# Fitting a minibinder to a histidine-containing phosphotransfer protein

A helical glycine is the most distinctive residue of this site: having no side chain, it leaves room for a binder to come close to the target's backbone. The target is a histidine-containing phosphotransfer protein from Salicaceae, possibly one domain of it, and the design is a 93-residue minibinder. All structures and binding effects described here are computed predictions rather than measurements.

Target sequence: MLAGIVDHHFKDCYNLKDANGPFLFIELLTTYISDSETTLEEITIELDQPLVDFKHLEQLCIKLKGGTSCLGACRVATSCGEFRQAAIARNKDDCLLRLEVIKGDFSILHNKLEAFLELERRIVTNDYQGC

Starting design: MDIEKIIKTLLSLFDRLYDFVKDVLSDNGFSDEAADKLFKIFFSAIPDFIPDDIDDDDFDDDDDDVIEEIEAFFDSFPPFLRKLLSKIKSRRQ

Predicted complex (target, then binder):
Amino acid sequence: MLAGIVDHHFKDCYNLKDANGPFLFIELLTTYISDSETTLEEITIELDQPLVDFKHLEQLCIKLKGGTSCLGACRVATSCGEFRQAAIARNKDDCLLRLEVIKGDFSILHNKLEAFLELERRIVTNDYQGC
Amino acid sequence: MDIEKIIKTLLSLFDRLYDFVKDVLSDNGFSDEAADKLFKIFFSAIPDFIPDDIDDDDFDDDDDDVIEEIEAFFDSFPPFLRKLLSKIKSRRQ
């Protein structure tokens, strides 16, 4: 289902279900999605400033890359790495181009994760009564 | 690249984060097994911050940059974990 989008690290996320049931895994993914959307918005806002704080961009990118790497989403993690290099170089135009690549890769990942979550929520609803 | 410095940083991160994750999850009704799995997930990202090329000629500045990145990622764990647990607490309780 997620082949080519995530690697073997995603299995470790999925296996959280074995420890305390499905809610930790579901909320791990939803928290990653919402946190990543917030971080991408913060990067967009920073790049729109008259004087861009490239160190702040690096910190935001590290946060996004780290969360993405935990899921094994290597395409998004790679595009984050390229953005980080542009921010280190203090190249605003390159940061803008690389941000669009991240947004595109993240959009694909987000759609696949939401489809996966819909199926997982249906399984939980069928198995979980009265909670 | 000073490997000893990176290893010392990772050991320090492990010592601080491990007990924190277990305590916070235990306080919210999660097992030690769940904490261990979540901890493994967070630390699985660390290799992505370590360069493959250890023979970098400018090792002093590069070492500090790598450590800075690892520490920045580490600092993101507690806020993320708190958001995660907040969502779980609000779910049908």

The glycine is target G66, and the site around it mixes nonpolar side chains with charged ones. The binder meets it mainly through helices 2 and 3. Each round makes substitutions in the best binder design so far and is judged against that design.

## Round 1

What do S31T, A45N and K87L do to the starting design?

Result: Predicted binding is greatly reduced, and the starting design stays. Originally, loop residue S31 hydrogen-bonds to target N20, A45 in helix 2 touches target S69, and K87 in helix 3 hydrogen-bonds to target S34 and the T30 backbone. A leucine side chain cannot make such bonds, which may contribute. The variant cannot be placed reliably on the target, so its contacts are unknown.

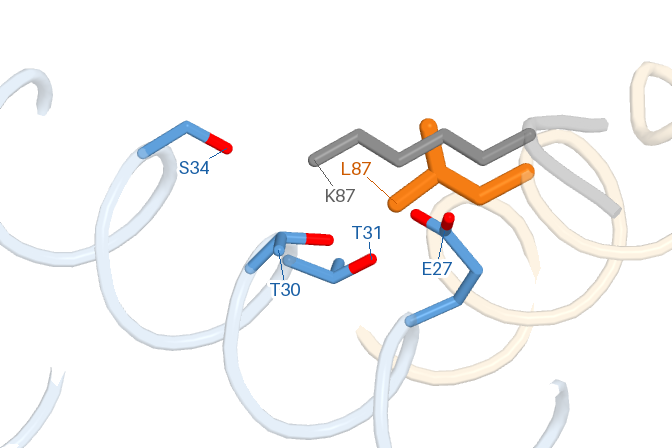
K87L overlaid on the earlier pose near target E27, T30, T31 and S34, with the old side chain gray, the new one orange and target residues blue. The close-ups each come from a single predicted structure, whose polar contacts are dashed; the text goes by what most predictions agree on, which may be fewer bonds.

## Round 2

How does the design respond to A72V and K87R, both in helix 3?

Result: Predicted binding is improved, making this the best design so far. Valine keeps alanine's contact with target I62 and also reaches Q59. Arginine lies along target E27, T30 and T31, keeps the hydrogen bond to S34, and bonds to T31 in place of the T30 backbone. Valine's added surface and arginine's broad hydrogen-bonding group may both help, but their effects cannot be separated.

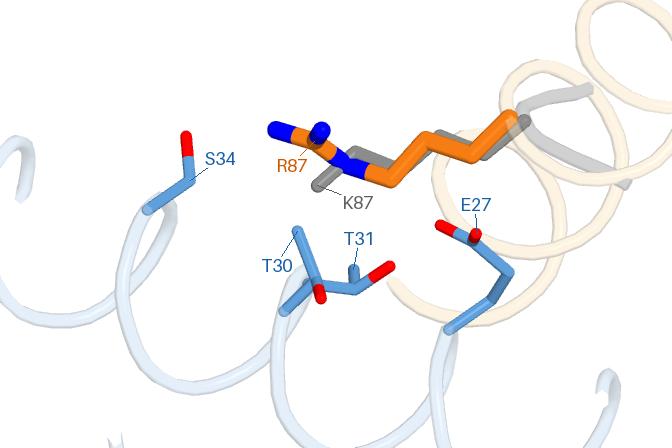
K87R beside target E27, T30, T31 and S34.

## Round 3

With V72 and R87 carried forward, what follows from D52E and F80L?

Result: Predicted binding is reduced, and neither substitution is kept. Loop position 52 has no lasting target contact in either form. In helix 3, F80 rests against target L28, T31 and Y32, whereas leucine touches only D35. Binder A45 also loses contact with target G66. The aromatic ring probably fills this largely nonpolar patch better than leucine does.

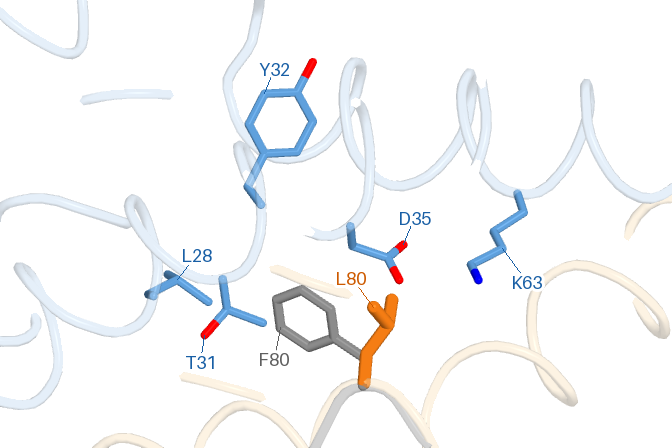
F80L with target L28, T31, Y32, D35 and K63.

## Round 4

What happens when K40R, V72L and L84F enlarge three side chains?

Result: The set reduces predicted binding and is dropped. In helix 2, R40 retains the salt bridge to target D12. In helix 3, L72 still meets target Q59 and I62, and F84 still meets target L24, E27 and L28. With the partners unchanged, the contacts do not explain the decline.

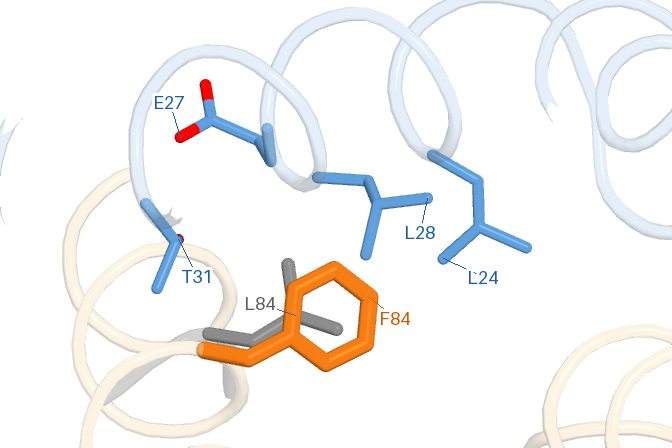
L84F among target L24, E27, L28 and T31.

## Round 5

How do I41L, E68D and F80L fare together?

Result: Predicted binding is sharply reduced, so the round 2 design stands. There, I41 in helix 2 nestles among target D12, C13, L16 and C70, and E68 in helix 3 forms a salt bridge with target K55. Shortening that acid or removing the F80 ring could be costly, but the variant's placement is too uncertain to show what changes.

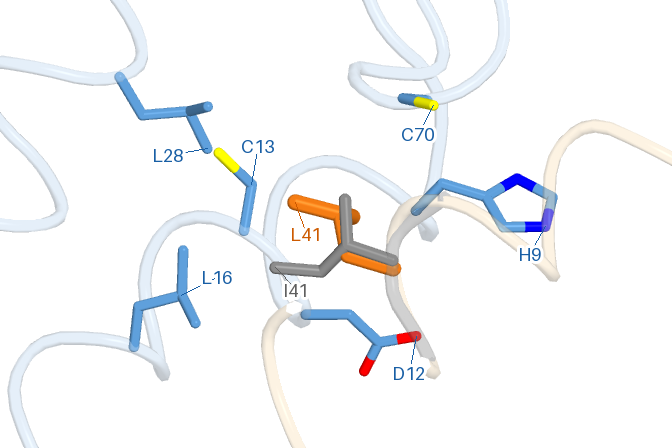
I41L with target H9, D12, C13, L16, L28 and C70.

## Round 6

What is the effect of F42M and S44N in helix 2, with E69D in helix 3?

Result: Predicted binding is greatly improved, and all three substitutions enter the best design so far. Where S44 only grazes target H9 and C70, the longer asparagine settles against H9 and hydrogen-bonds to D12. D69 keeps the contact with target I62 and the salt bridge to R84, though it no longer packs against that arginine. M42, like F42, just brushes target C70.

Elsewhere, binder F73 gains target C70 and binder K37 loses target A19. An amide donating a hydrogen bond to an acid is a plausible source of the improvement, but S44N is not tested alone.

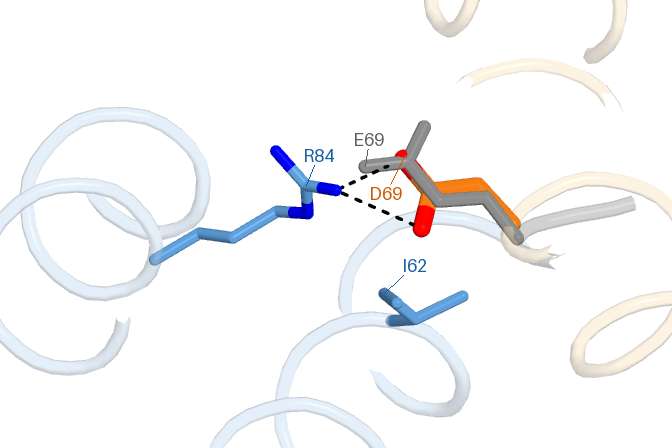
E69D beside target I62 and R84.

## Round 7

What do A45P and F80L do to this design?

Result: They greatly reduce predicted binding and are discarded. Beforehand, A45 touches target S69 and C70, and F80 covers target L28, T31, Y32 and D35. No dependable arrangement emerges for the variant. Proline lacks the backbone hydrogen that helices use for bonding, so it may disturb helix 2 on top of the loss of the ring.

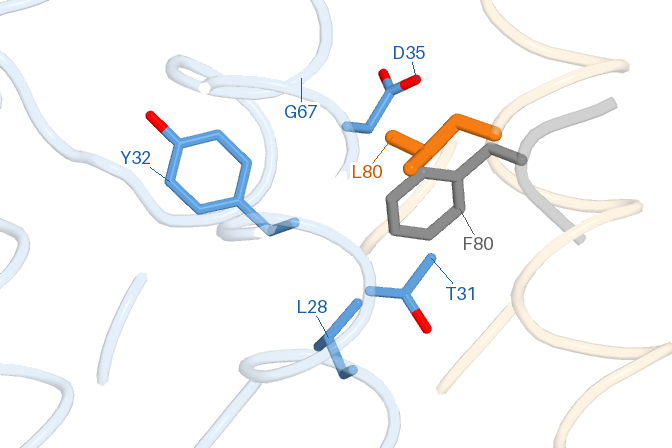
F80L near target L28, T31, Y32, D35 and G67.

## Round 8

What if F80L is paired with F30Q?

Result: Predicted binding is strongly reduced, and the pair is left behind. Loop residue F30 trades its nonpolar contact with target L24 for a glutamine hydrogen bond to N20, while L80 retains only target D35. Binder K37 gains target A19, and binder K83 gains target T31 and moves away from the like-charged K63. These changes apparently cannot make up for the missing aromatic packing.

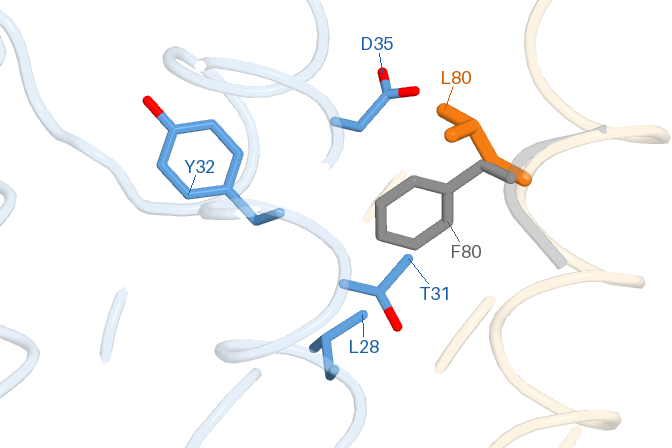
F80L with target L28, T31, Y32 and D35.

## Round 9

How do K37M and I41L in helix 2 affect the prediction?

Result: Predicted binding is essentially unchanged, and the round 6 design stays. Methionine touches target N15 and L16 but lacks lysine's hydrogen bond to the N15 backbone. L41 keeps target D12 and C13 while losing L16 and C70. Either both substitutions are tolerated or their effects offset each other.

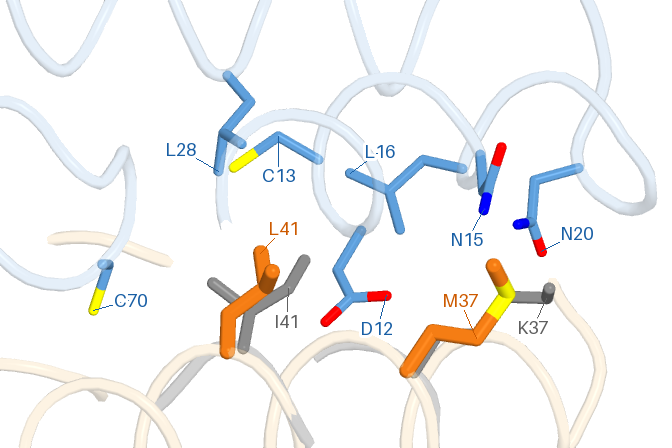
I41L and K37M with target D12, C13, N15, L16, N20, L28 and C70.

## Round 10

What comes of T9A, A45P and F59T?

Result: A large reduction in predicted binding rules the set out. Binder positions 9, in helix 1, and 59, in a loop, make no persistent target contact before or after. P45 still touches target S69 and C70, but nearby D48 loses its backbone hydrogen bond with target K65 and its packing against S69, and binder F49 leaves target G66. This suggests that proline distorts helix 2, although the other substitutions could affect the fold.

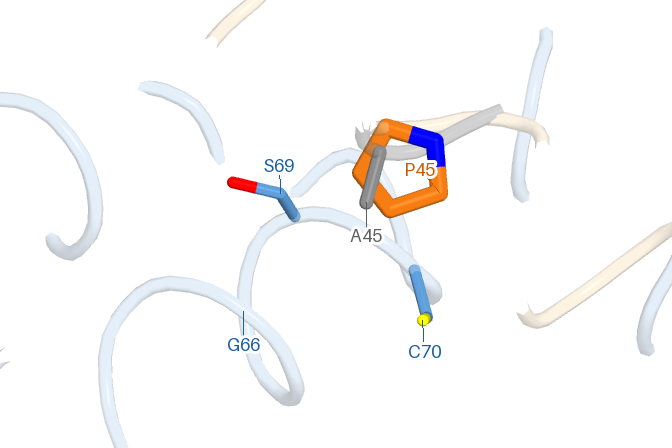
A45P beside target G66, S69 and C70.

## Round 11

How does a variant with M42L, F80H and I88D compare?

Result: Its predicted binding is greatly reduced, and it is set aside. In the best design so far, M42 skims target C70, F80 occupies the patch around target L28, and I88 in helix 3 contacts target L24 and E27. Histidine is more polar than phenylalanine, and aspartate could repel E27. Both explanations are tentative because the variant has no reliable modelled position.

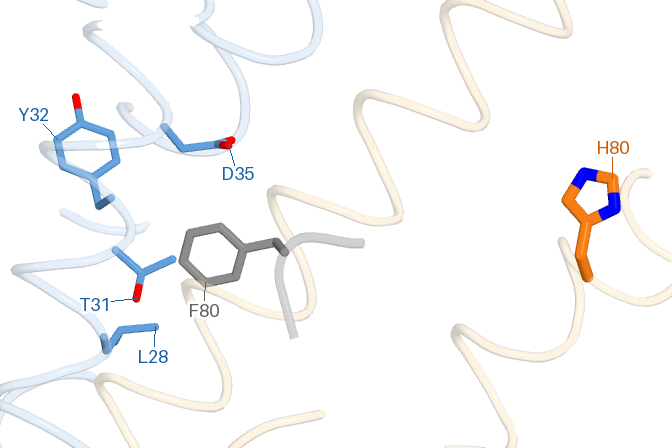
F80H overlaid on the earlier pose near target L28, T31, Y32 and D35.

## Round 12

What happens with F30Q, E33K and S76G?

Result: Predicted binding is sharply reduced, and none is retained. Q30 again exchanges target L24 for a hydrogen bond to N20. In helix 2, E33K removes a faint contact with target A19. In helix 3, S76G removes the contact with target K63, and binder R87 loses its hydrogen bond to target S34. Lost packing and a helix loosened by glycine are both possible causes.

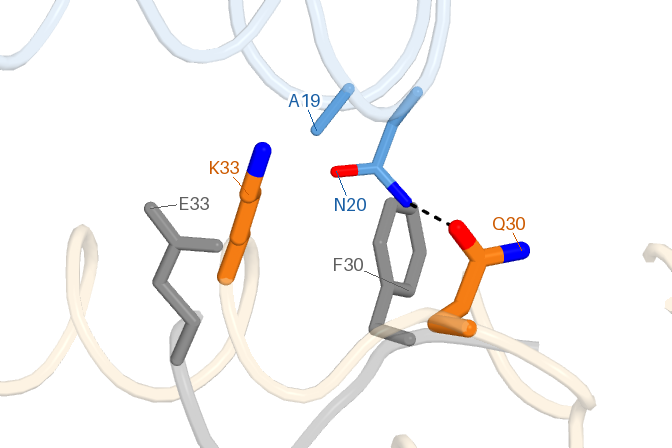
F30Q and E33K near target A19 and N20, with the old binder overlaid on the new pose.

## Round 13

What do the aromatic substitutions A45W and V72Y bring?

Result: They strongly reduce predicted binding and are not adopted. W45 adds target G66 to alanine's partners, S69 and C70, while Y72 keeps target Q59 and I62. Binder S31 and K37 gain contacts with target N20 and A19, but binder L38, F73 and S76 lose target L16, C70 and K63, respectively. The bulky rings may shift the helices out of their close fit.

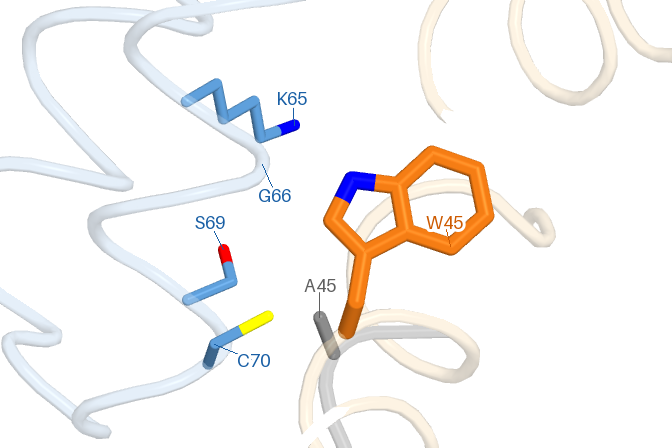
A45W with target K65, G66, S69 and C70.

## Round 14

How does helix 2 respond to I41L and F49T?

Result: Predicted binding is greatly reduced, so the best design so far stands. L41 again gives up target L16 and C70. F49 lies over target I62 and G66, whereas threonine makes no stable contact. Binder R87 also loses target E27, while binder K37 gains target A19. Since I41L is tolerated alongside K37M in round 9, losing the ring over the glycine is the likelier cause.

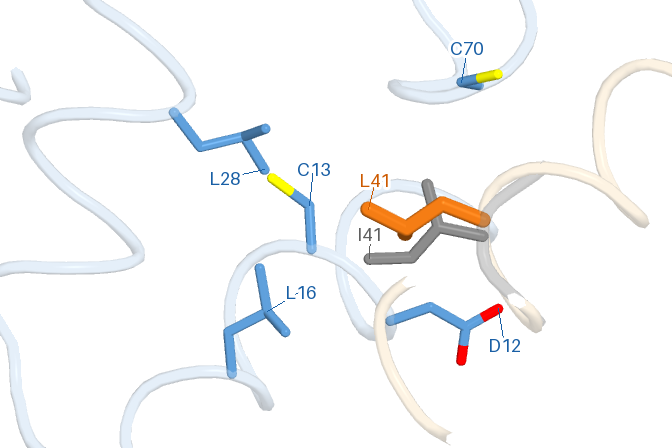
I41L among target D12, C13, L16, L28 and C70.

## Round 15

What is the outcome of K37V with D48E?

Result: Predicted binding is reduced, and both are dropped. Valine keeps target L16 but cannot hydrogen-bond to the N15 backbone. E48 keeps the backbone hydrogen bond with target K65 and still touches S69, but no longer hydrogen-bonds to it. Binder I41 and R87 lose target L16 and E27, while binder S31 gains a bond to target N20. Round 9 loses the N15 bond without a net cost, so glutamate's extra length or valine's poor fit to helices may matter more.

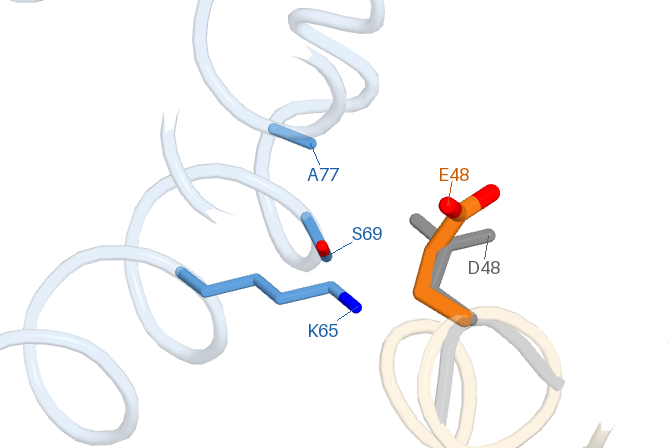
D48E beside target K65, S69 and A77.

## Round 16

What follows from I41L, D58R and S76G?

Result: Predicted binding is strongly reduced, and the variant is not kept. L41 loses target L16 and C70, G76 loses target K63, and binder K37 gains target A19. Loop position 58 has no sustained target contact with either charge. S76G also accompanies the large reduction in round 12, which makes it a suspect, though an indirect effect of the charge reversal remains possible.

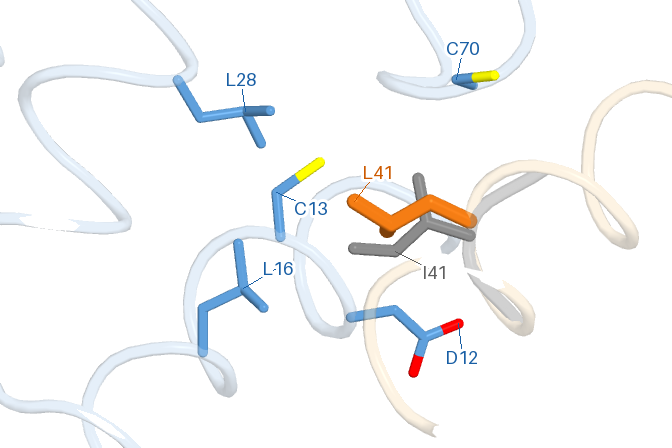
I41L near target D12, C13, L16, L28 and C70.

## The overall best design

The round 6 design is the best overall. It carries F42M, S44N, E69D, A72V and K87R, and its predicted binding is greatly improved over the start, with a confidently modelled interface.

Final design: MDIEKIIKTLLSLFDRLYDFVKDVLSDNGFSDEAADKLFKIMFNAIPDFIPDDIDDDDFDDDDDDVIEDIEVFFDSFPPFLRKLLSRIKSRRQ

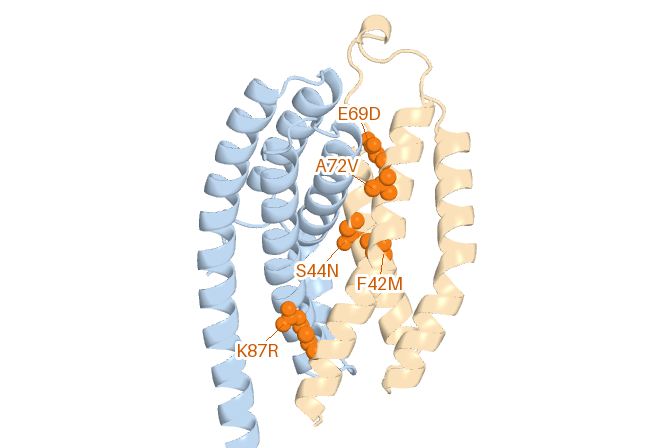
The whole final complex, with the target pale blue, the binder pale orange and side chains that differ from the start as orange spheres.

## What this target wants from a binder

The predictions favor a nonpolar core with aromatic rings in particular places: binder F49 and F73 over target G66, F80 against target L28 and Y32, and F30 on target L24. Aliphatic binder residues L38, I41, L84 and I88 extend this surface, with a small alanine at 45 and a compact valine at 72.

Around the core, they favor polar side chains of suitable reach. Binder N44 hydrogen-bonds to target D12, D48 to target S69, and R87 to target T31 and S34. Binder K40, K83 and R91 pair with the target acids D12, D35 and E27, while binder E68 and D69 pair with target K55 and R84.

Because the substitutions come in groups, each individual preference is an inference. Taken together, the predictions argue against replacing the binder's phenylalanines at 30, 49 and 80, putting proline at 45 or glycine at 76, crowding 45 and 72 with large rings, or placing an acid at 88 beside target E27.